Recognition of an ArsR-family transcriptional regulator by a nanobody

The target, a bacterial ArsR-family transcriptional regulator: MRQIKHPAIEQVELTDIMYALSDPARMEIVGRLAQAGRQMTCGELDLNRPKSSMSHHFKILRAAGLVETVIDGKEHLNSLRLAEIEQKFPGVLYAVLKTIKLP

The starting nanobody, numbered sequentially along its chain: EVQLLESGGGEVQPGGSLRLSCAASGFTFRIYVMSWYRQAPGKQREWVSTISVLGGTFYAESVKGRFTISRDNAKNTLYLQMSSLRAEDTAVYYCARADKYGSREIIEELFGVWGQGTLVTVKP

The predicted pose of the binder on its target:
């Protein structure tokens, strides 16, 4: 079983977070994760976009340190690294989350 | 020191109402998923309700339409408004903070910080 690599919180930079959030699809993914308060599969986060495009979005979100993905059997379970980011950059991610409108 | 302190429990007649409060301290309340659990004598602790960071609310089937979870982030307080109370609602009610996300279900293992509980008794 392959492990998905994520940056240590010490490696997470605010500019990488802001870049990752500069796309409507990634904003929606982050908002849905924050609203649910639980892990979600990629299927639950389907935005009616091509599968390759969604995979790209998750790679960016993981690389920025916003999303953690855990493999559980055949499923990829996604969650926000909200507490870690909020501790390092107080108030920033929460302010963004408050503005997100979910369909 | 991270702490959760429940209050508002007591005795009530069937059909009555109570409002439970959970005062949080020692952490940034607004960014955590919060839940209520309850445990009746001789039974396993069971999930009652959850409120997410963005205010999404979720309820066990047994309490839907009767209980309302809410939060006041300015006061670092979680609430459970209980109405139409029944004998089977008698339990110790616990406030809990999620330290991690679980799978697609809200399971007890997600919660690493718990209050000591407040007793709700609905008279038979």

All structures were predicted, and each outcome came from comparing computed interfaces, not from measurement.

1. The first candidate carried I31K + G56H. In CDR1, Ile31 had rested against the target's Leu82, Glu86 and Tyr94, while Gly56 in CDR2 had grazed its Gln35. All told, the variant was predicted to bind far more weakly than the starting baseline. No reliable binding mode emerged, possibly because lysine brought a charge to a largely nonpolar contact, although the histidine may also have contributed.

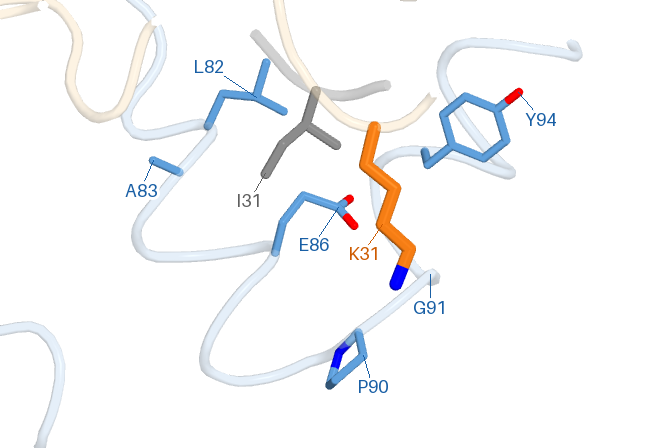
I31K, with the old side chain gray, the new one orange and target residues, including Leu82, Glu86 and Tyr94, blue. These views use one predicted model apiece and draw its polar contacts as dashes; some don't hold up in repeat predictions, and the text doesn't count them.

2. L54K + G102S altered a CDR2 leucine lying against the target's Ala34, Gln35 and Leu97, and a CDR3 glycine hydrogen-bonded, backbone to backbone, with its Gln39. Relative to the baseline, the pair greatly weakened the predicted association. The nanobody could not be placed with confidence; either burying a charge or losing glycine's flexibility could have been responsible.

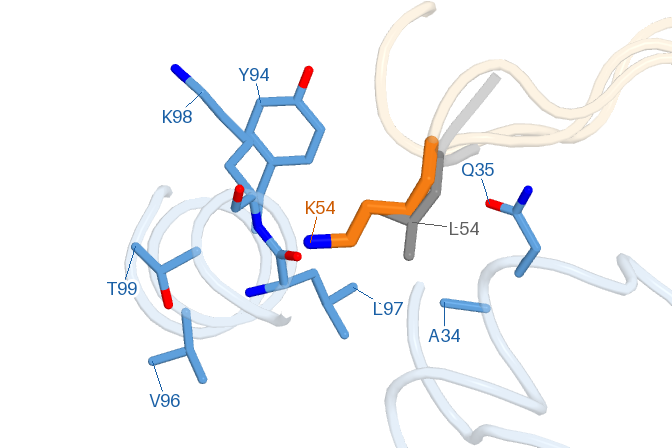
L54K, superimposed on the baseline pose, near target Ala34, Gln35 and Leu97.

3. Y32F + S52R changed Tyr32 in CDR1, which had touched target Ala83, and Ser52 in CDR2, which had sat against target Gln35 and hydrogen-bonded to its backbone. The outcome was a large loss of predicted binding. The complex was poorly defined. Arginine was plausibly too long for the serine's close approach, but removal of the tyrosine hydroxyl was not tested separately.

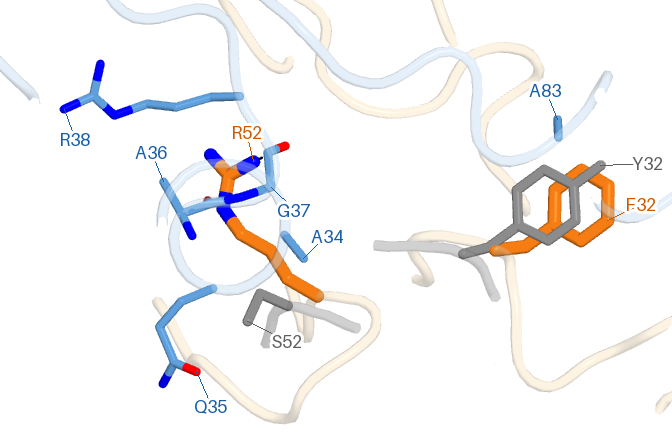
Y32F + S52R, with target Ala34 through Arg38 and Ala83.

4. V33N + L54Y replaced the CDR1 valine beside target Gly37 and the leucine contacting target Ala34, Gln35 and Leu97. Overall, this candidate was expected to bind much more weakly. It yielded no trustworthy pose, perhaps because polar asparagine, bulky tyrosine or both fitted poorly where aliphatic side chains had been.

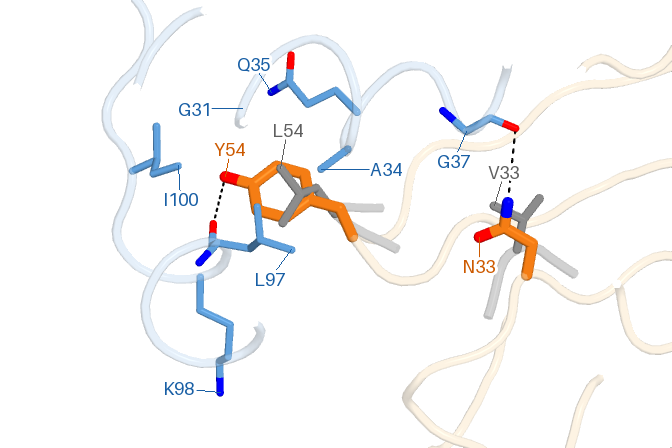
V33N + L54Y, near target Ala34, Gln35, Gly37 and Leu97.

5. A98K + G102R lay in CDR3, where Ala98 had made no lasting contact and Gly102 had bonded to the backbone of target Gln39. Relative to the baseline, the mutations strengthened the predicted association, and both were carried forward. Lys98 hydrogen-bonded to the backbone of target Gly37. Arg102 only brushed target Gln39, but the binder's Ser103 took over the backbone pairing, and its Arg104 settled against target Thr41 and Leu77. The gain may have come from the lysine's bond, the reseated loop or both.

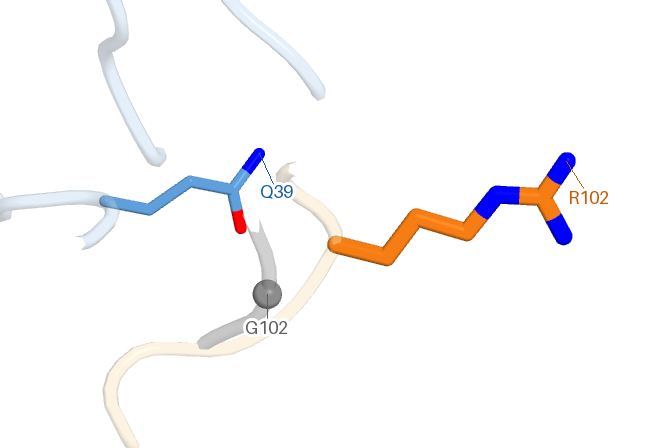
G102R beside target Gln39.

6. R30A + L54Y + F58L spanned CDR1 and CDR2. Arg30 had formed a salt bridge with target Glu86 and leaned on target Tyr94; Leu54 had met target Gly31, Ala34, Gln35 and Leu97; Phe58 had covered target Ala36. The computed outcome was a severe loss of binding. No dependable complex resulted. This second setback with tyrosine suggested limited room at position 54, though shortening the other two side chains could also have mattered.

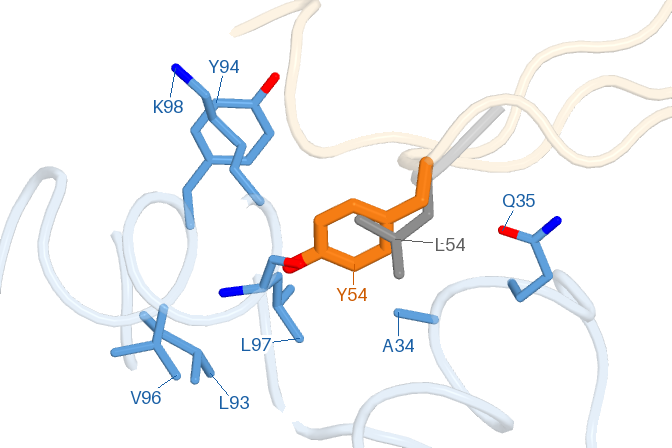
L54Y, overlaid on the baseline pose, near target Ala34, Gln35, Tyr94 and Leu97.

7. G55D + K100R involved Gly55 in CDR2, which had skimmed target Gln35, and Lys100 in CDR3, which had no regular partner. All told, the variant was predicted to bind about as well as the baseline, and it was not adopted. Neither new side chain engaged the target steadily, which probably explained the tolerance.

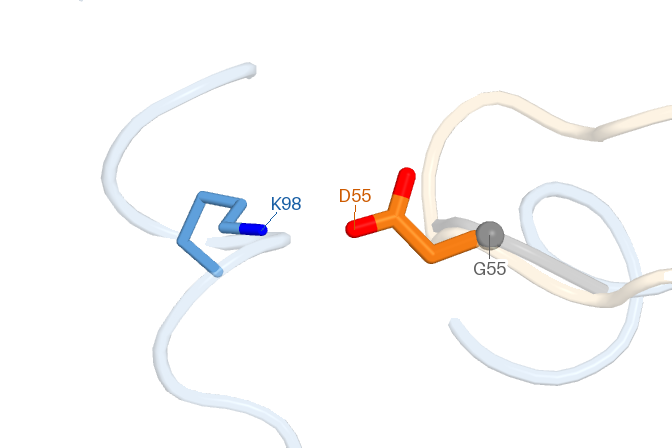
G55D, shown with target Lys98.

8. R30K + G55A + S103I altered the arginine at target Glu86 and Tyr94, the glycine near target Gln35, and the CDR3 serine whose backbone bonded to target Gln39. Against the baseline, these mutations sharply weakened the modelled association. The pose was too uncertain to reveal a cause. Branched isoleucine might have disturbed the backbone pairing, but none of the mutations was isolated.

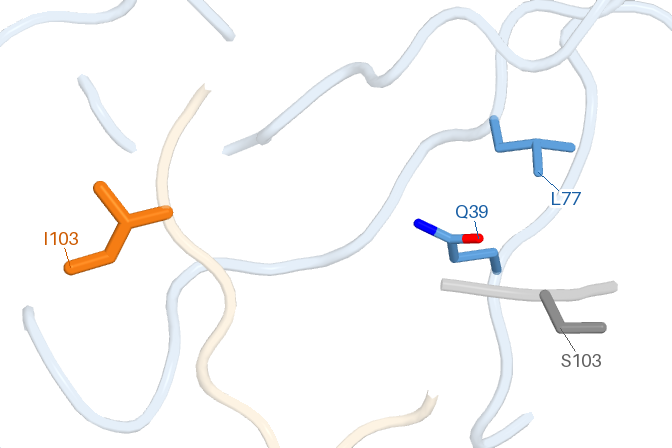
S103I, placed on the baseline pose, with target Gln39 and Leu77.

9. L54K + Y101R replaced the leucine at target Gly31, Ala34, Gln35 and Leu97, along with a CDR3 tyrosine that had contacted target Gly37, Arg38 and Ser79 and made a backbone hydrogen bond to target Gln39. The result was a large drop in predicted binding. No convincing arrangement was found, again consistent with lysine being ill suited to the leucine's site, although the aromatic ring was lost too.

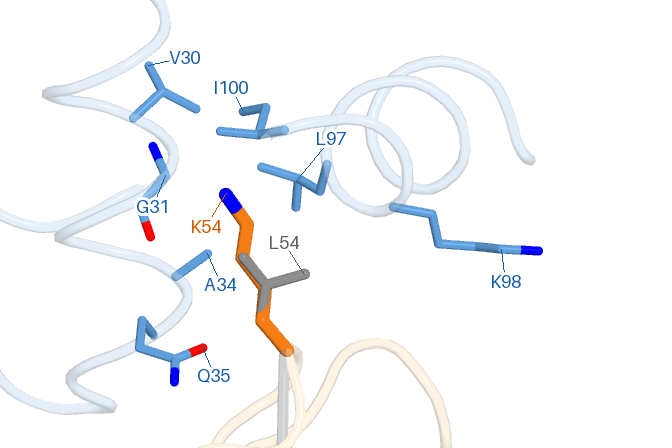
L54K, laid over the baseline pose, among target Gly31, Ala34, Gln35 and Leu97.

10. I31R + Y101T exchanged the isoleucine against target Leu82, Ala83, Glu86 and Tyr94, and the tyrosine along the target's Gly37 to Gln39 loop. Altogether, the candidate was expected to bind far more weakly. Its placement was unresolved. Both basic replacements for Ile31 had now accompanied losses despite the nearby glutamate, hinting that nonpolar packing mattered more there, though threonine also offered less surface than tyrosine.

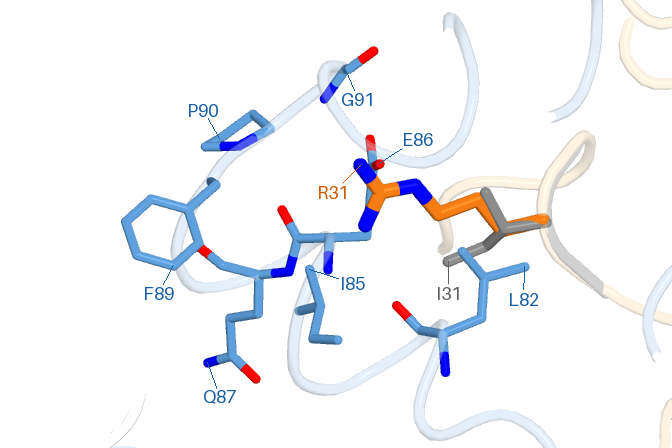
I31R, superimposed on the baseline pose, near target Leu82, Ile85 and Glu86.

11. V33T + R102L changed the valine on target Gly37 and the arginine that had lightly touched target Gln39. Relative to the baseline, the pair greatly weakened the predicted association. Thr33 still met target Gly37, Leu102 grazed target Gln39 and Val70, and Tyr32 regained target Ala83. However, Leu54 left target Gly31, Asn73 in the framework lost its hydrogen bond to target Tyr94, and Ser103 lost its backbone pairing with target Gln39. These scattered losses suggested that the whole nanobody had shifted.

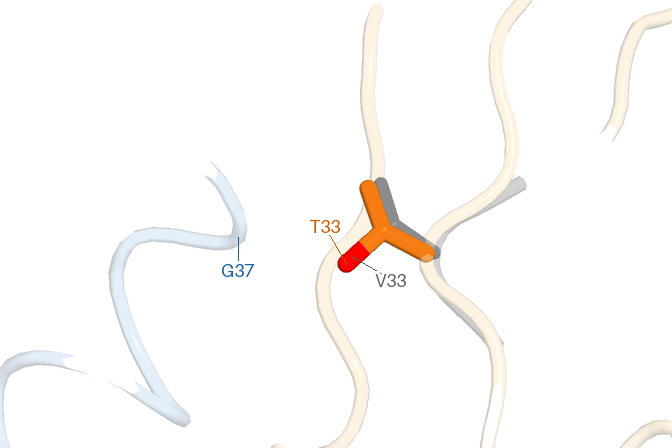
V33T beside target Gly37.

12. R30F + G55D replaced the arginine that had bridged to target Glu86 and lain against target Tyr94, and the glycine bordering target Gln35. The outcome was a gain in predicted binding, and this candidate became the baseline. Phe30 contacted both of the arginine's partners, while Asp55 found no steady one. Arg102 gained a salt bridge to target Glu68 and contact with target Val70; Val53 withdrew from target Tyr94, and Tyr101 lost its hold on target Arg38 and Gln39. Aromatic packing or the new bridge may have outweighed those losses.

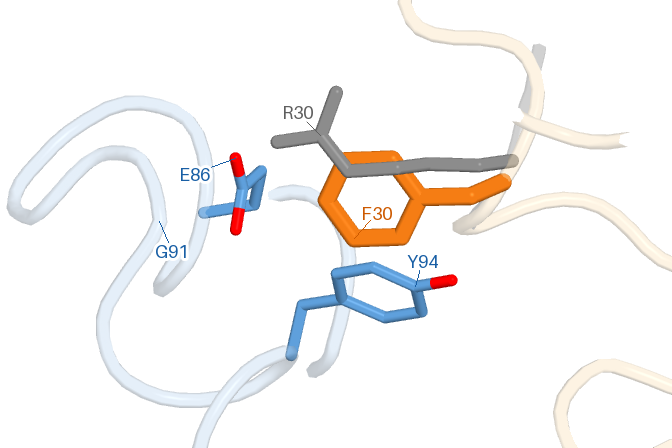
R30F, with target Glu86, Gly91 and Tyr94.

13. Y101S + R102Y altered a tyrosine now only skirting target Gly37 and Gln39, and the arginine engaging target Gln39, Glu68 and Val70. All told, the variant was predicted to bind more weakly. Ser101 made only glancing contacts, and Tyr102 merely brushed target Gln39. Loss of the salt bridge was a plausible cause, but could not be separated from the change at position 101.

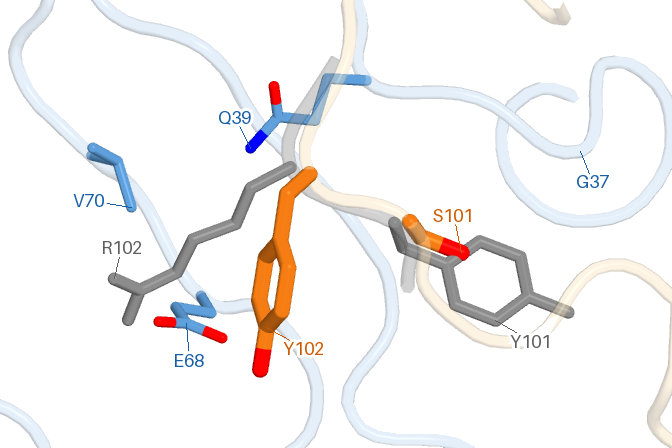
Y101S + R102Y, with target Gly37, Gln39, Glu68 and Val70.

14. L54D + R102Y changed the same arginine and the leucine seated against target Gly31, Ala34, Gln35 and Leu97. Compared with the baseline, the modelled association was much weaker. No credible pose remained. Because the previous candidate had kept its pose with Tyr102, suspicion fell on aspartate, whose charge is costly to remove from water.

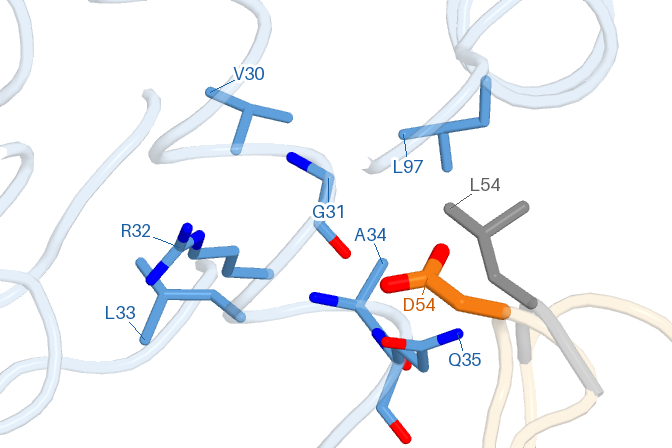
L54D, overlaid on the baseline pose, near target Gly31, Ala34, Gln35 and Leu97.

15. S52Q + R102Y + R104E replaced the serine bonded to the backbone of target Ala34 and Gln35, the arginine paired with target Glu68, and Arg104, which had bridged to target Glu44 and touched target Leu77. The outcome was a steep loss of predicted binding. The complex could not be modelled reliably. Glutamine may have crowded the serine's site, and the reversed charge may have repelled target Glu44.

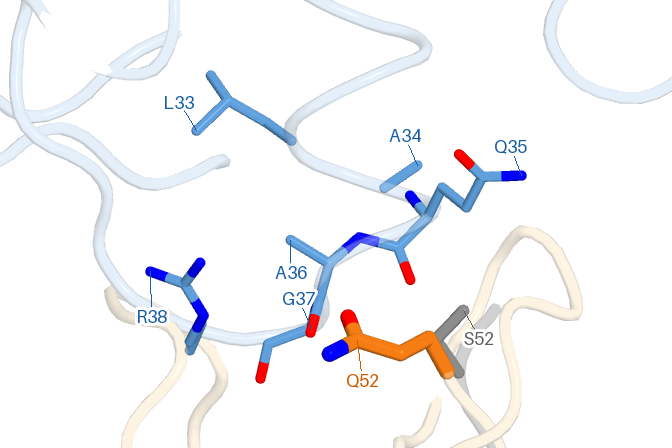
S52Q, placed on the baseline pose, beside target Leu33 through Arg38.

16. F30R + R102L + L110D changed the phenylalanine on target Glu86 and Tyr94, the arginine at target Gln39, Glu68 and Val70, and a CDR3 leucine without persistent contacts. Overall, the variant was predicted to bind more strongly, and all three mutations were kept. Arg30 lay against target Tyr94, Leu102 just reached target Gln39, and Asp110 made no steady contact. Ile31 and Val53 regained target Tyr94, and Tyr101 regained target Arg38, although the Glu68 salt bridge and Lys98's hydrogen bond to the target disappeared. Restored packing may have compensated, but the contacts did not show which mutation was responsible.

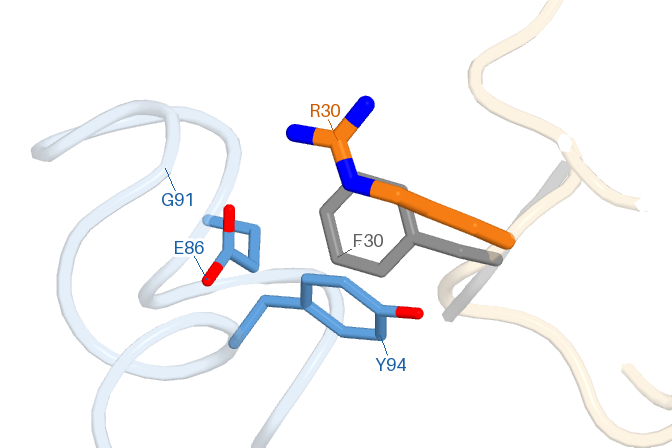
F30R, with target Glu86, Gly91 and Tyr94.

Candidate 16 was the best design, predicted to bind far more strongly than the starting nanobody, with a confidently modelled interface. Its net mutations were G55D + A98K + G102L + L110D.

Final sequence: EVQLLESGGGEVQPGGSLRLSCAASGFTFRIYVMSWYRQAPGKQREWVSTISVLDGTFYAESVKGRFTISRDNAKNTLYLQMSSLRAEDTAVYYCARKDKYLSREIIEEDFGVWGQGTLVTVKP

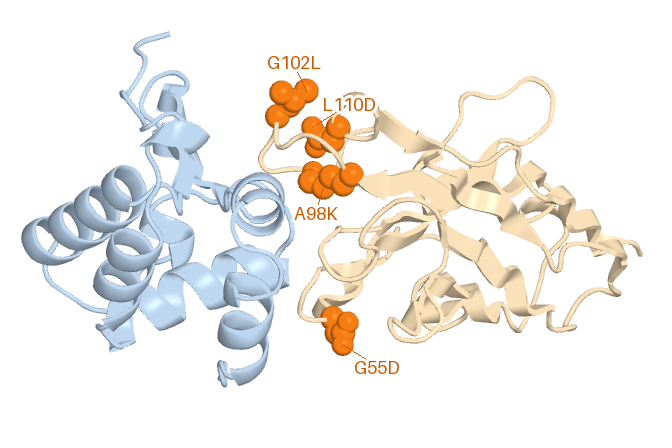
The final complex, with the target pale blue, the nanobody pale orange and side chains differing from the start as orange spheres.

The predictions favored a binder that laid aliphatic side chains against the target's helices: Ile31 and Val53 on target Leu82 and Tyr94, and Leu54 on target Gly31, Ala34, Gln35 and Leu97. Beside them, the small Ser52 hydrogen-bonded to the target backbone, Asn73 bonded to target Tyr94, and Tyr32, Val33 and Phe58 covered target Ala83, Gly37 and Ala36, respectively. In CDR3, the preferred arrangement placed aromatic Tyr101 along the target's Gly37 to Gln39 loop, paired the Ser103 backbone with target Gln39, and set positively charged Arg104 by target Glu44.

There appeared to be more latitude elsewhere in the binder. Improved designs carried arginine or phenylalanine at position 30 and arginine or leucine at 102, and accommodated charges at 55, 98 and 110. The predictions disfavored candidates with charged or bulky aromatic residues at 54, basic residues at 31, longer side chains at 52, polar ones at 33, or replacements for Tyr101. Since every candidate combined mutations, each of these preferences remained an inference.